The target was the DUF4878 domain-containing protein from Flavobacteriales, and the binder a minibinder of 64 residues.

Target sequence: MKTRFITALFILFSLISFAQTKANAEDQSIRKSLVYFANTIKYKKIDQTVDCFYPKFFTVVNKEQFTQMLNMTYNNPFVKIDVLDMKFASVGKPELVDGENFSITSYYLKLKADVSSMNEEMKKSISEMLTKKYGKGSVEYLAKEGAYVINAPMKMVAVSKDKKNWKVVFADAEYKKQLEKVLPKKILDKL

Starting binder sequence: LKELVKKVKRTLKKFEKLEKKMRKKSGDEDASSFSPLFQLAFPIIRIMYKPLKKELKKEEKKKQ

Computed backbone of the complex, before any changes:
């Protein structure tokens, strides 16, 4: 008499499994490009990182200056910055606009700032600044390491003409005005 | 300590100069880098400078 319940449960598991095995090929191609991008940042491969960016981004940001900014960030002698993780929370279905496909991606950026060389007054000021910038729930201090870990919600847009190779641009709200010359209004309005 | 303060000051000025150039390109006074990493590193270094300068003044006073 419980056969219909068991059958319904198998149908539900089959639908869930079918959705997983039917993982969107577009989703897979975007995620492959995003993992590559994340690895270039994690291993501080500056030229390779810069090459991951959507070319129109460099119409509003000088490419050499952006490269220099990454170099100064990684190679400053006072605070060691590492990317611990880029956890992709969602990968939006691509939208075709004027021959290019756009995917709005949400992710969590886990950053580590080693401040072990800094005194308690500096660390207090840093804690206050980070809490104000990212929110208290996004900031953790690792006493053993003398480091702050930030786990911040972020947005980017992945762009591709062929849906095979995807270029990225950071798309958090603070950049939205500058991105008006980079991204279609249709995409910007959804950020 | 004196050499450390000079080094922090030089580094901070390089960061400030680069940020200023990027704002000019964008045409937006509030525009910053498009880099979450830079936006983490730069403010930390800025916070570092003032207390170090104060400590240097205190150390130089004790040597008198």
């Amino acid at each position: 008499m419980k056969t219909r319940f068991i059958t319904a449960l198998f149908i539900l598991f089959s639908l869930i499994s079918f959705a997983q095995t039917k993982a969107n090929a577009e989703d897979q191609s975007i995620r492959k490009s995003l993992v590559y991008f994340a690895n270039t940042i994690k291993y501080k491969k500056i030229d390779q990182t810069v090459d991951c960016f959507y070319p129109k981004f460099f119409t509003v940001v000088n490419k050499e200056q952006f490269t220099q900014m990454l170099n100064m960030t990684y190679n400053n002698p006072f605070v060691k910055i590492d990317v611990l993780d880029m956890k992709f929370a969602s990968v939006g279905k691509p939208e075709l606009v004027d021959g290019e496909n756009f995917s709005i991606t949400s992710y969590y950026l886990k950053l580590k700032a080693d401040v072990s060389s800094m005194n308690e007054e500096m660390k207090k000021s840093i804690s206050e600044m980070l809490t104000k910038k990212y929110g208290k729930g996004s900031v953790e201090y690792l006493a053993k390491e003398g480091a702050y870990v930030i786990n911040a919600p972020m947005k980017m847009v992945a762009v591709s003409k062929d849906k095979k190779n995807w270029k990225v641009v950071f798309a958090d709200a603070e950049y939205k005005k500058q991105l008006e010359k980079v991204l279609p209004k249709k995409i910007l309005d959804k950020l | 300590l004196k050499e450390l303060v000079k080094k922090v000051k030089r580094t901070l000025k390089k960061f400030e100069k680069l940020e200023k150039k990027m704002r000019k390109k964008s045409g937006d006074e509030d525009a910053s880098s498009f880099s979450p990493l830079f936006q983490l590193a730069f403010p930390i270094i800025r916070i570092m400078y003032k207390p170090l300068k104060k400590e240097l003044k205190k150390e130089e006073k004790k040597k008198q």

Every structure and every effect on binding described here was computed by a structure prediction model, so the outcomes are reasonable guesses rather than measurements.

## Candidate 1: V8L, F34L and M48H

Once V8L, F34L and M48H were combined in the starting design, binding was expected to decrease relative to the running best, which stayed as it was. Leu8, on the binder's first helix, still met target Phe78, as Val8 had. In the loop between the helices, Phe34 had touched target Phe57, Val61, Tyr175, Gln178 and Leu179; Leu34 lost Leu179. On the second helix, His48 kept Phe78 and Met122, added Met118 and hydrogen-bonded to the backbone of Phe78. The smaller, non-aromatic Leu34 may have filled its site less well, but the three mutations were not separated.

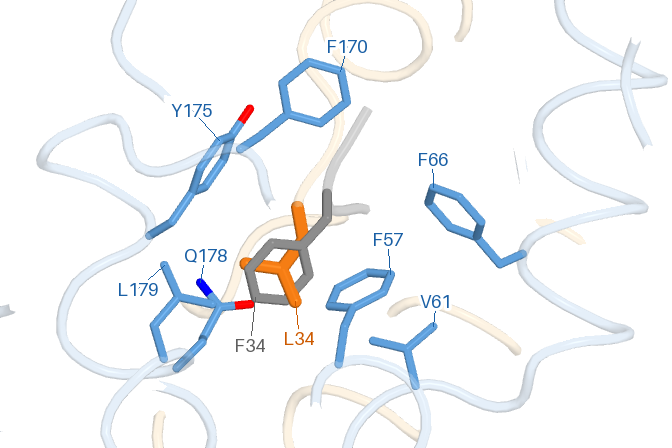
F34L in close-up, with the old side chain in gray, the new one in orange and target residues including Phe57, Val61, Tyr175 and Gln178 in blue. Here and below, any dashes link polar atoms that lie close in one sampled model; a bond that most other predictions lack is treated as absent in the text.

## Candidate 2: F15S and F38M

The variant with F15S and F38M was predicted to associate with the target less readily than the running best, so neither mutation was kept. Phe15, on the first helix, had rested on target Met72; Ser15 made only marginal contact with Met69 and Met72. Met38, at the start of the second helix, kept Met69 and added Phe66 and Leu70. The small, polar serine probably gave up apolar contact, though the share of each mutation is unknown.

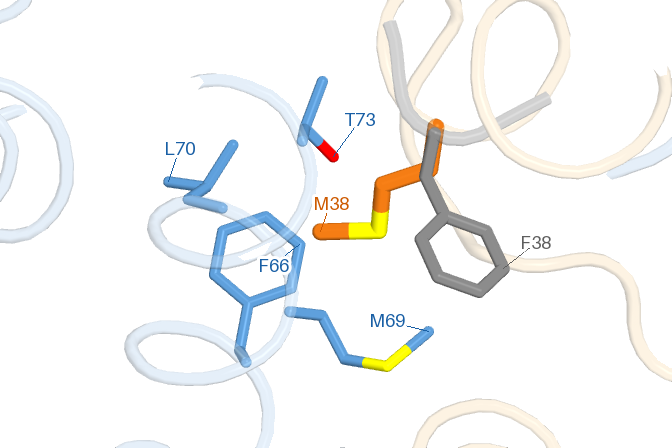
F38M in close-up, with target residues Phe66, Met69, Leu70 and Thr73.

## Candidate 3: Q39R and I45Q

It seemed from the prediction that the variant with Q39R and I45Q bound the target far less strongly than the running best, which was retained. Both positions are on the second helix. Gln39 had hydrogen-bonded to target Glu174 and Tyr175; Arg39 formed a salt bridge with Glu174 but also lay close to Lys133, which has the same charge. Ile45 had sat against Asn76, Phe78 and Val79, whereas Gln45 was left with a hydrogen bond to Asn76. A likely cost was the loss of apolar contact at position 45, although the pair was tested only together.

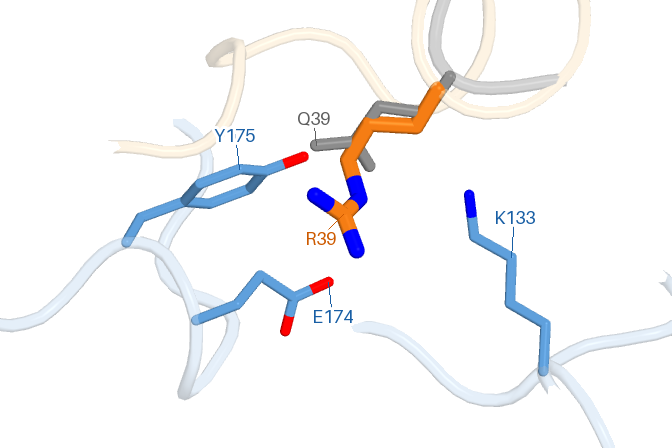
Q39R in close-up, with target residues Lys133, Glu174 and Tyr175.

## Candidate 4: K14A

With K14A introduced into the binder, predicted binding to the target stayed about the same, and the running best was not replaced. Lys14, on the first helix, had grazed target Met72, and Ala14 did no more. With so little contact before or after, the side chain at this position probably contributed little.

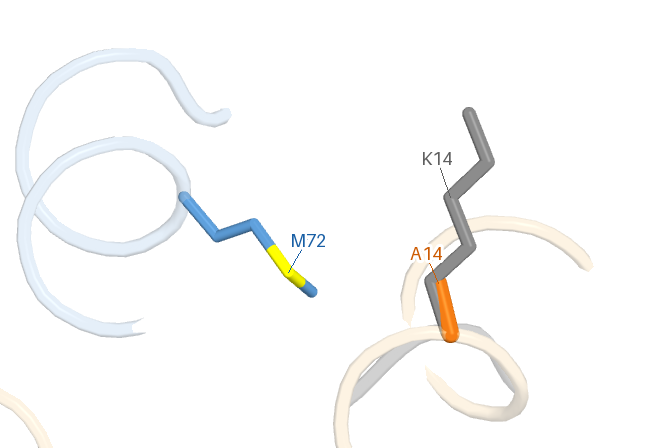
K14A in close-up, with target residue Met72.

## Candidate 5: V8F

Once V8F was considered, binding was expected to decrease greatly relative to the running best, and the mutation was dropped. Val8 and Phe8 both rested on target Phe78, so the listed contacts do not account for the size of the drop. The much larger aromatic ring may simply have been too bulky for this part of the first helix.

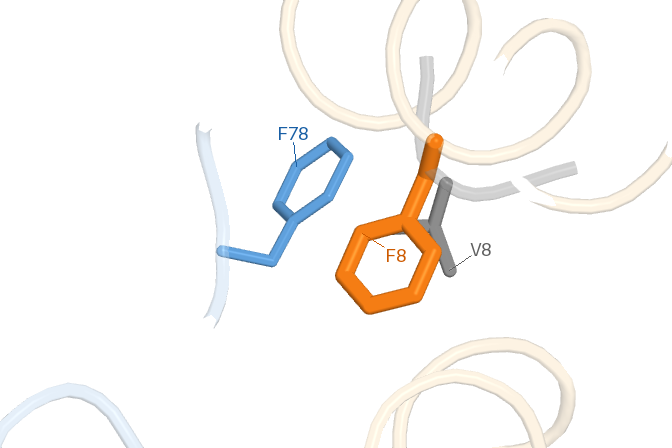
V8F in close-up, with target residue Phe78.

## Candidate 6: S33A and M48L

The variant with S33A and M48L was predicted to associate with the target less readily than the running best, which carried on unchanged. In the loop, Ser33 had made slight contact with target Met69 and Tyr175; Ala33 grazed Phe66 and Met69 instead. On the second helix, Leu48 kept Phe78 and Met122 and gained Met118. Neither change in contact clearly explains the result, and the two were not tested apart.

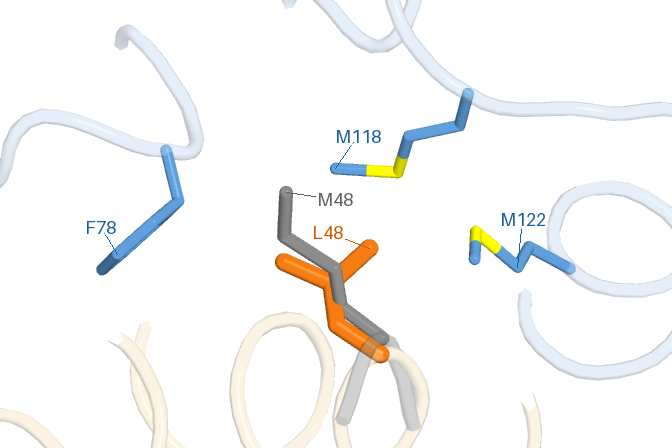
M48L in close-up, with target residues Phe78, Met118 and Met122.

## Candidate 7: S35F

It seemed from the prediction that the S35F variant bound the target more strongly than the running best, and it became the new running best. Ser35, in the loop just before the second helix, had touched only target Met69. Phe35 kept that contact and reached Ile41, Leu70, Thr73 and Tyr74. As the only mutation, S35F can be given the credit, and the likely reason is that a large aromatic side chain covered much more apolar surface than serine could.

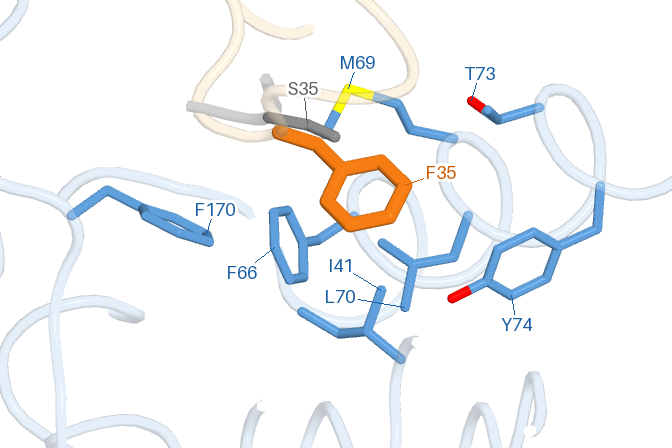
S35F in close-up, with target residues including Ile41, Met69, Leu70, Thr73 and Tyr74.

## Candidate 8: K25V, S33P and P51V

With K25V, S33P and P51V introduced into the binder, predicted binding to the target improved, and all three were carried forward. At the end of the first helix, Lys25 had lain against target Val60 and Val61; Val25 met Val61 and Asn62. In the loop, Pro33 kept the contact with Met69 and the hydrogen bond from its backbone to Tyr175. On the second helix, Val51 touched Glu121 as well as Met122, and nearby binder Lys54 gained a salt bridge with Glu121. An apolar residue in place of lysine beside Val61 may have helped, but no mutation was isolated.

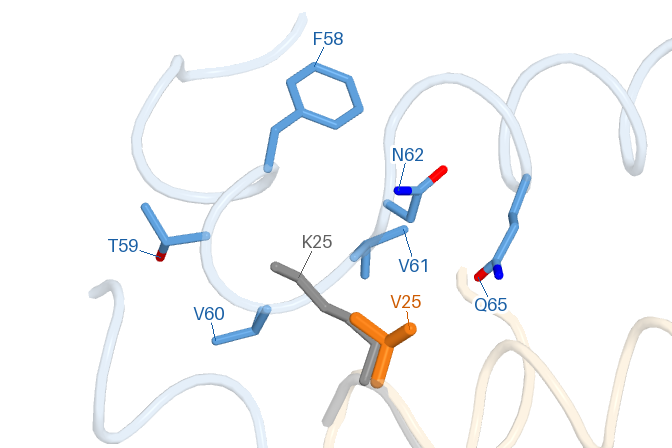
K25V in close-up, with target residues including Val60, Val61 and Asn62.

## Candidate 9: L18Y

Once L18Y was considered, binding was expected to stay level with the running best, which was kept. Leu18, on the first helix, had touched target Gln65, Gln68, Met69 and Met72; Tyr18 kept only Gln65 and Met69. Neighboring binder Met22 also lost contacts, while Lys14 and Phe38 each gained Met72. These gains may have offset the losses.

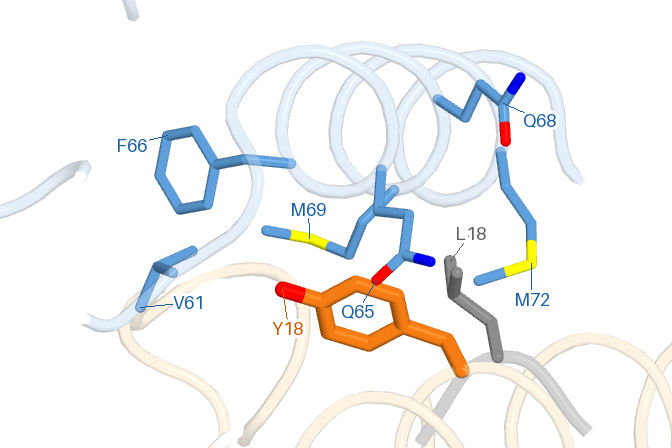
L18Y in close-up, with target residues including Gln65, Gln68, Met69 and Met72.

## Candidate 10: K7F, K14M and D28E

The variant with K7F, K14M and D28E was predicted to associate with the target less readily than the running best, and none of the three was adopted. On the first helix, Phe7 gained contact with target Pro77 and Phe78, and Met14 with Met72. In the loop, Asp28 had met Lys177, but Glu28 only grazed Lys177 and Gln178. Binder Phe35 also lost Met69 and Thr73. That loss may have outweighed the new contacts, though the mutations cannot be told apart.

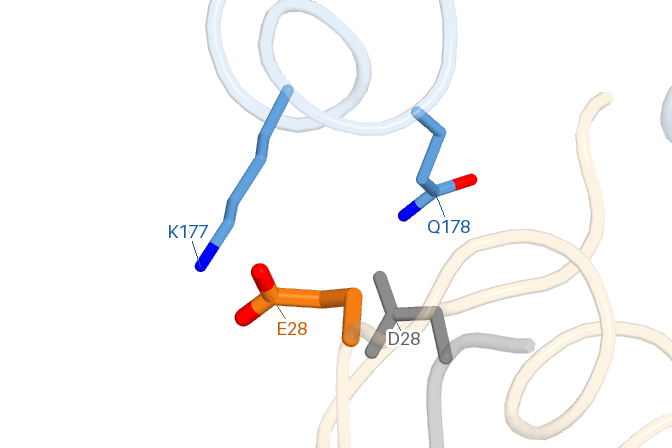
D28E in close-up, with target residues Lys177 and Gln178.

## Candidate 11: V25I, A31R and L40N

It seemed from the prediction that the variant with V25I, A31R and L40N bound the target less strongly than the running best, which remained in place. Ile25 exchanged target Val61 for Val60 and kept Asn62. In the loop, Ala31 had rested on Gln178, which Arg31 merely grazed. On the second helix, Leu40 had touched Ile81, Leu111 and Ile150; Asn40 kept Leu111 and gained contact and a hydrogen bond with Tyr134. Placing a polar side chain among apolar residues was probably unfavorable, but the result belongs to all three mutations.

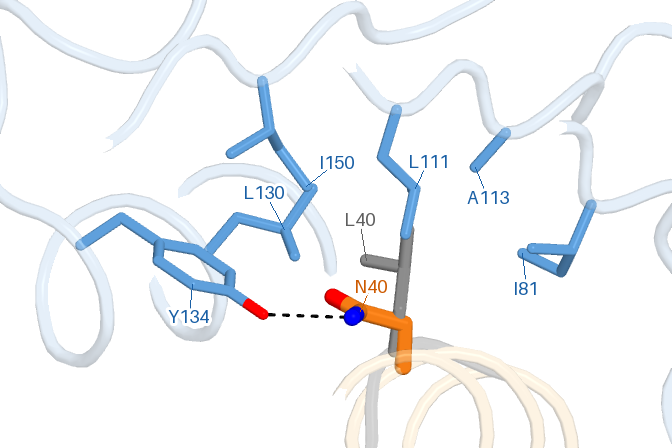
L40N in close-up, with target residues including Ile81, Leu111, Tyr134 and Ile150.

## Candidate 12: S26A, Q39E and V51K

With S26A, Q39E and V51K introduced into the binder, predicted binding to the target weakened, and the running best stood. At the end of the first helix, Ala26 touched target Val60 and gained backbone hydrogen bonds to Val60 and Lys181. On the second helix, Gln39 had hydrogen-bonded to Tyr175; Glu39 paired with Lys133 but sat close to Glu174, which has the same charge. Lys51 kept Glu121 and Met122 and added a salt bridge with Glu121. Repulsion near Glu174 is one possible cost, not isolated here.

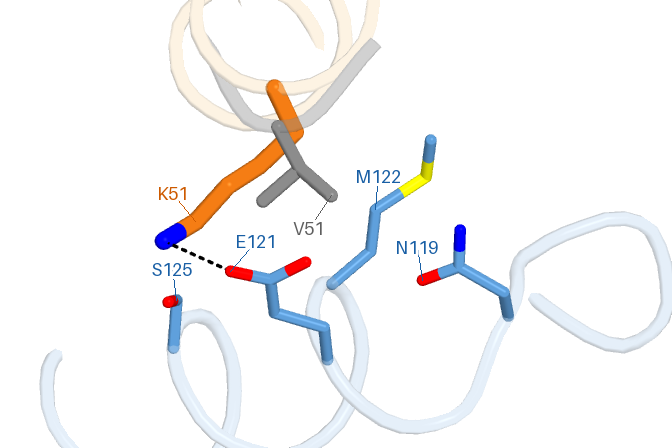
V51K in close-up, with target residues including Glu121 and Met122.

## Candidate 13: P33Y, F34L and F38V

Once P33Y, F34L and F38V were combined, binding was expected to decrease relative to the running best, so all three were discarded. In the loop, Tyr33 rested on target Tyr175 but lost Met69 and the backbone hydrogen bond to Tyr175. Phe34 had touched Phe57, Val61, Phe170, Tyr175, Gln178 and Leu179, while Leu34 only grazed Tyr175. On the second helix, Val38 still met Met69. The largest visible loss was at position 34, where leucine was probably too small to replace the aromatic ring.

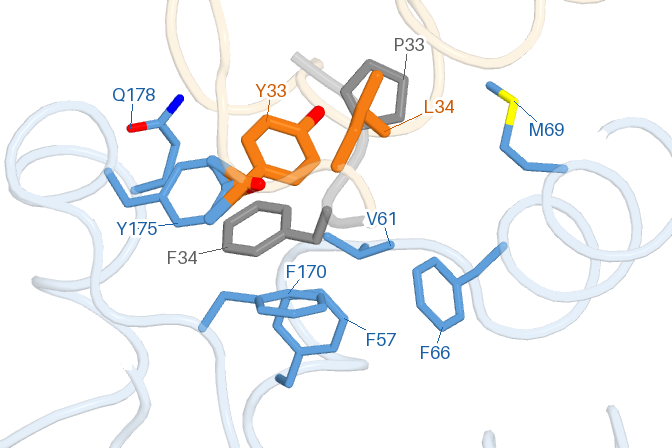
P33Y and F34L in close-up, with target residues including Phe57, Val61, Met69, Tyr175 and Gln178.

## Candidate 14: L37P and P43E

The variant with L37P and P43E was predicted to associate with the target more readily than the running best, and it became the new running best. Both positions are on the second helix. Leu37 had touched target Ile41, Ile81, Val83 and Leu111, of which Pro37 kept only Leu111. Glu43 held the contact with Met129 that Pro43 had made. Elsewhere, binder Asp28 gained a salt bridge with Lys177. The contacts at the mutated positions do not explain the improvement, and neither mutation can be credited alone.

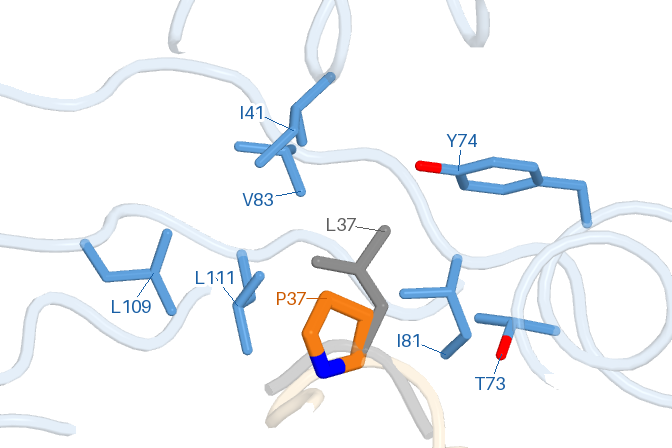
L37P in close-up, with target residues including Ile41, Ile81, Val83 and Leu111.

## Candidate 15: M22F and L40Y

It seemed from the prediction that the variant with M22F and L40Y bound the target less strongly than the running best, which was left unaltered. On the first helix, Phe22 exchanged target Gln65 for Val61 and Phe66 and kept Met69, while binder Val25 lost Val61 and Asn62. On the second helix, Tyr40 kept all of Leu40's contacts, added Ala113 and Leu130, and hydrogen-bonded to the backbone of Tyr148. More contact did not bring a better prediction; the added bulk may have fitted poorly at one or both sites.

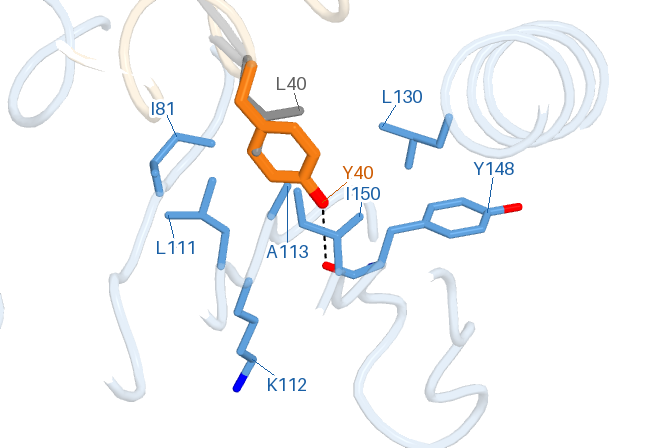
L40Y in close-up, with target residues including Ile81, Leu111, Ala113, Leu130, Tyr148 and Ile150.

## Candidate 16: K14F

With K14F introduced into the binder, predicted binding to the target stayed about the same, and the mutation was not carried forward. Lys14 had grazed target Met72, and Phe14 rested on it fully. Nearby, binder Leu18 lost Gln65, and Met22 lost Gln65 and Met69. Those losses may have cancelled the gain from the larger aromatic side chain.

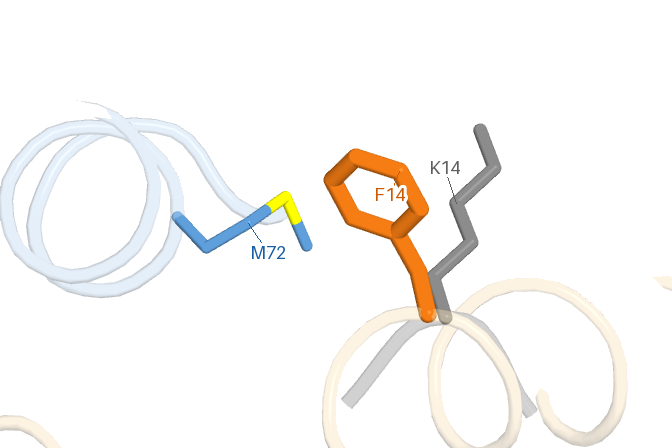
K14F in close-up, with target residue Met72.

## Candidate 17: L40Q and A41K

Once L40Q and A41K were considered, binding was expected to decrease greatly relative to the running best, which was kept. On the second helix, Gln40 kept target Leu111 but lost Ile81 and Ile150, gaining Met154 and Tyr134, the latter also through a backbone hydrogen bond. Ala41 had made slight contact; Lys41 touched Thr73 and Ile81 and hydrogen-bonded to their backbones. The binder also shifted on the target, and the salt bridge from binder Asp28 to Lys177 was lost. Polar and charged side chains probably suited this apolar area badly, though the two mutations were not separated.

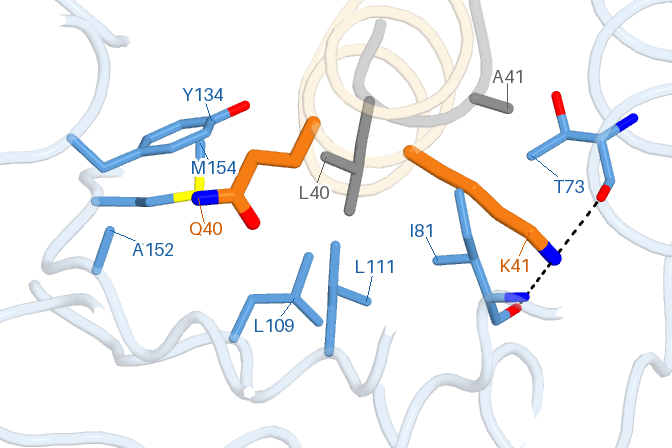
L40Q and A41K in close-up, with target residues including Thr73, Ile81, Leu111, Tyr134 and Met154.

## Candidate 18: L52I

The L52I variant was predicted to associate with the target as readily as the running best, which was not replaced. Leu52, near the end of the second helix, had rested on target Met122, and Ile52 only grazed it. The two side chains are equally apolar and alike in size, so a small effect is unsurprising.

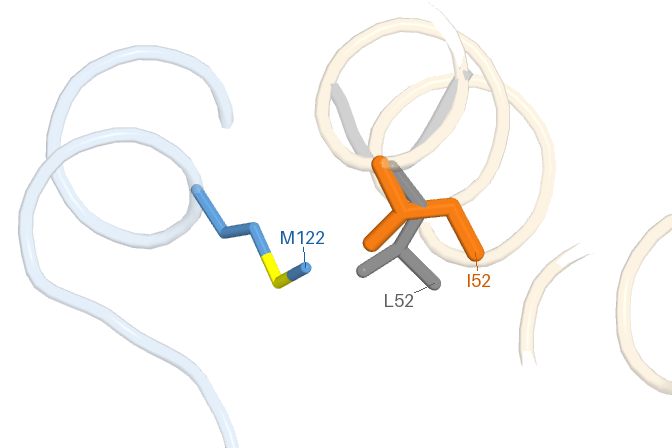
L52I in close-up, with target residue Met122.

## Final design

The overall best was the variant set at candidate 14, which carried K25V, S33P, S35F, L37P, P43E and P51V. It was predicted to bind far more strongly than the starting design.

Final binder sequence: LKELVKKVKRTLKKFEKLEKKMRKVSGDEDASPFFPPFQLAFEIIRIMYKVLKKELKKEEKKKQ

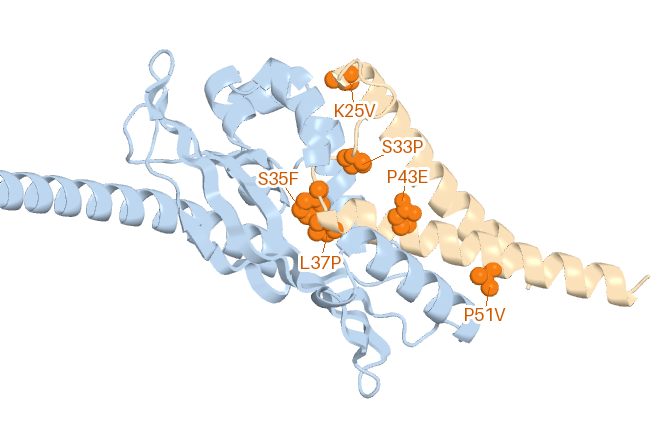
The whole final complex, with the target in pale blue, the binder in pale orange and the side chains that differ from the start as orange spheres.

## What the target favored

The predictions favored a binder with a broad apolar face. The clearest lesson is at position 35, where phenylalanine alone improved on serine by spreading over target Met69, Leu70, Thr73 and Tyr74. Phe34 filled a neighboring site around Phe57, Val61 and Tyr175, and both variants with leucine there fared worse, although always alongside other mutations.

Position 40 appeared to want leucine, against target Ile81, Leu111 and Ile150. Asparagine, glutamine and tyrosine all appeared in weaker variants, each with at least one other mutation. Ile45, beside Asn76 and Val79, is likewise best kept apolar, with the same caution. At position 8, against Phe78, valine was favored, and phenylalanine alone was strongly disfavored.

Charge called for care near target Glu174 and Lys133, which lie close enough together that either arginine or glutamate at position 39 met a like charge; neutral glutamine was the safer choice. Asp28 was well placed to pair with Lys177, and Lys54 with Glu121.

Valine at 25 and 51 and proline at 33 came in with one improvement, and proline at 37 and glutamate at 43 with another, so these are better treated as sets than as separate rules. Positions 14, 18 and 52 tolerated the single mutations tried. Above all, the predictions advised against polar groups in the apolar center and against counting contacts alone, since several variants gained contacts and were still expected to bind less well.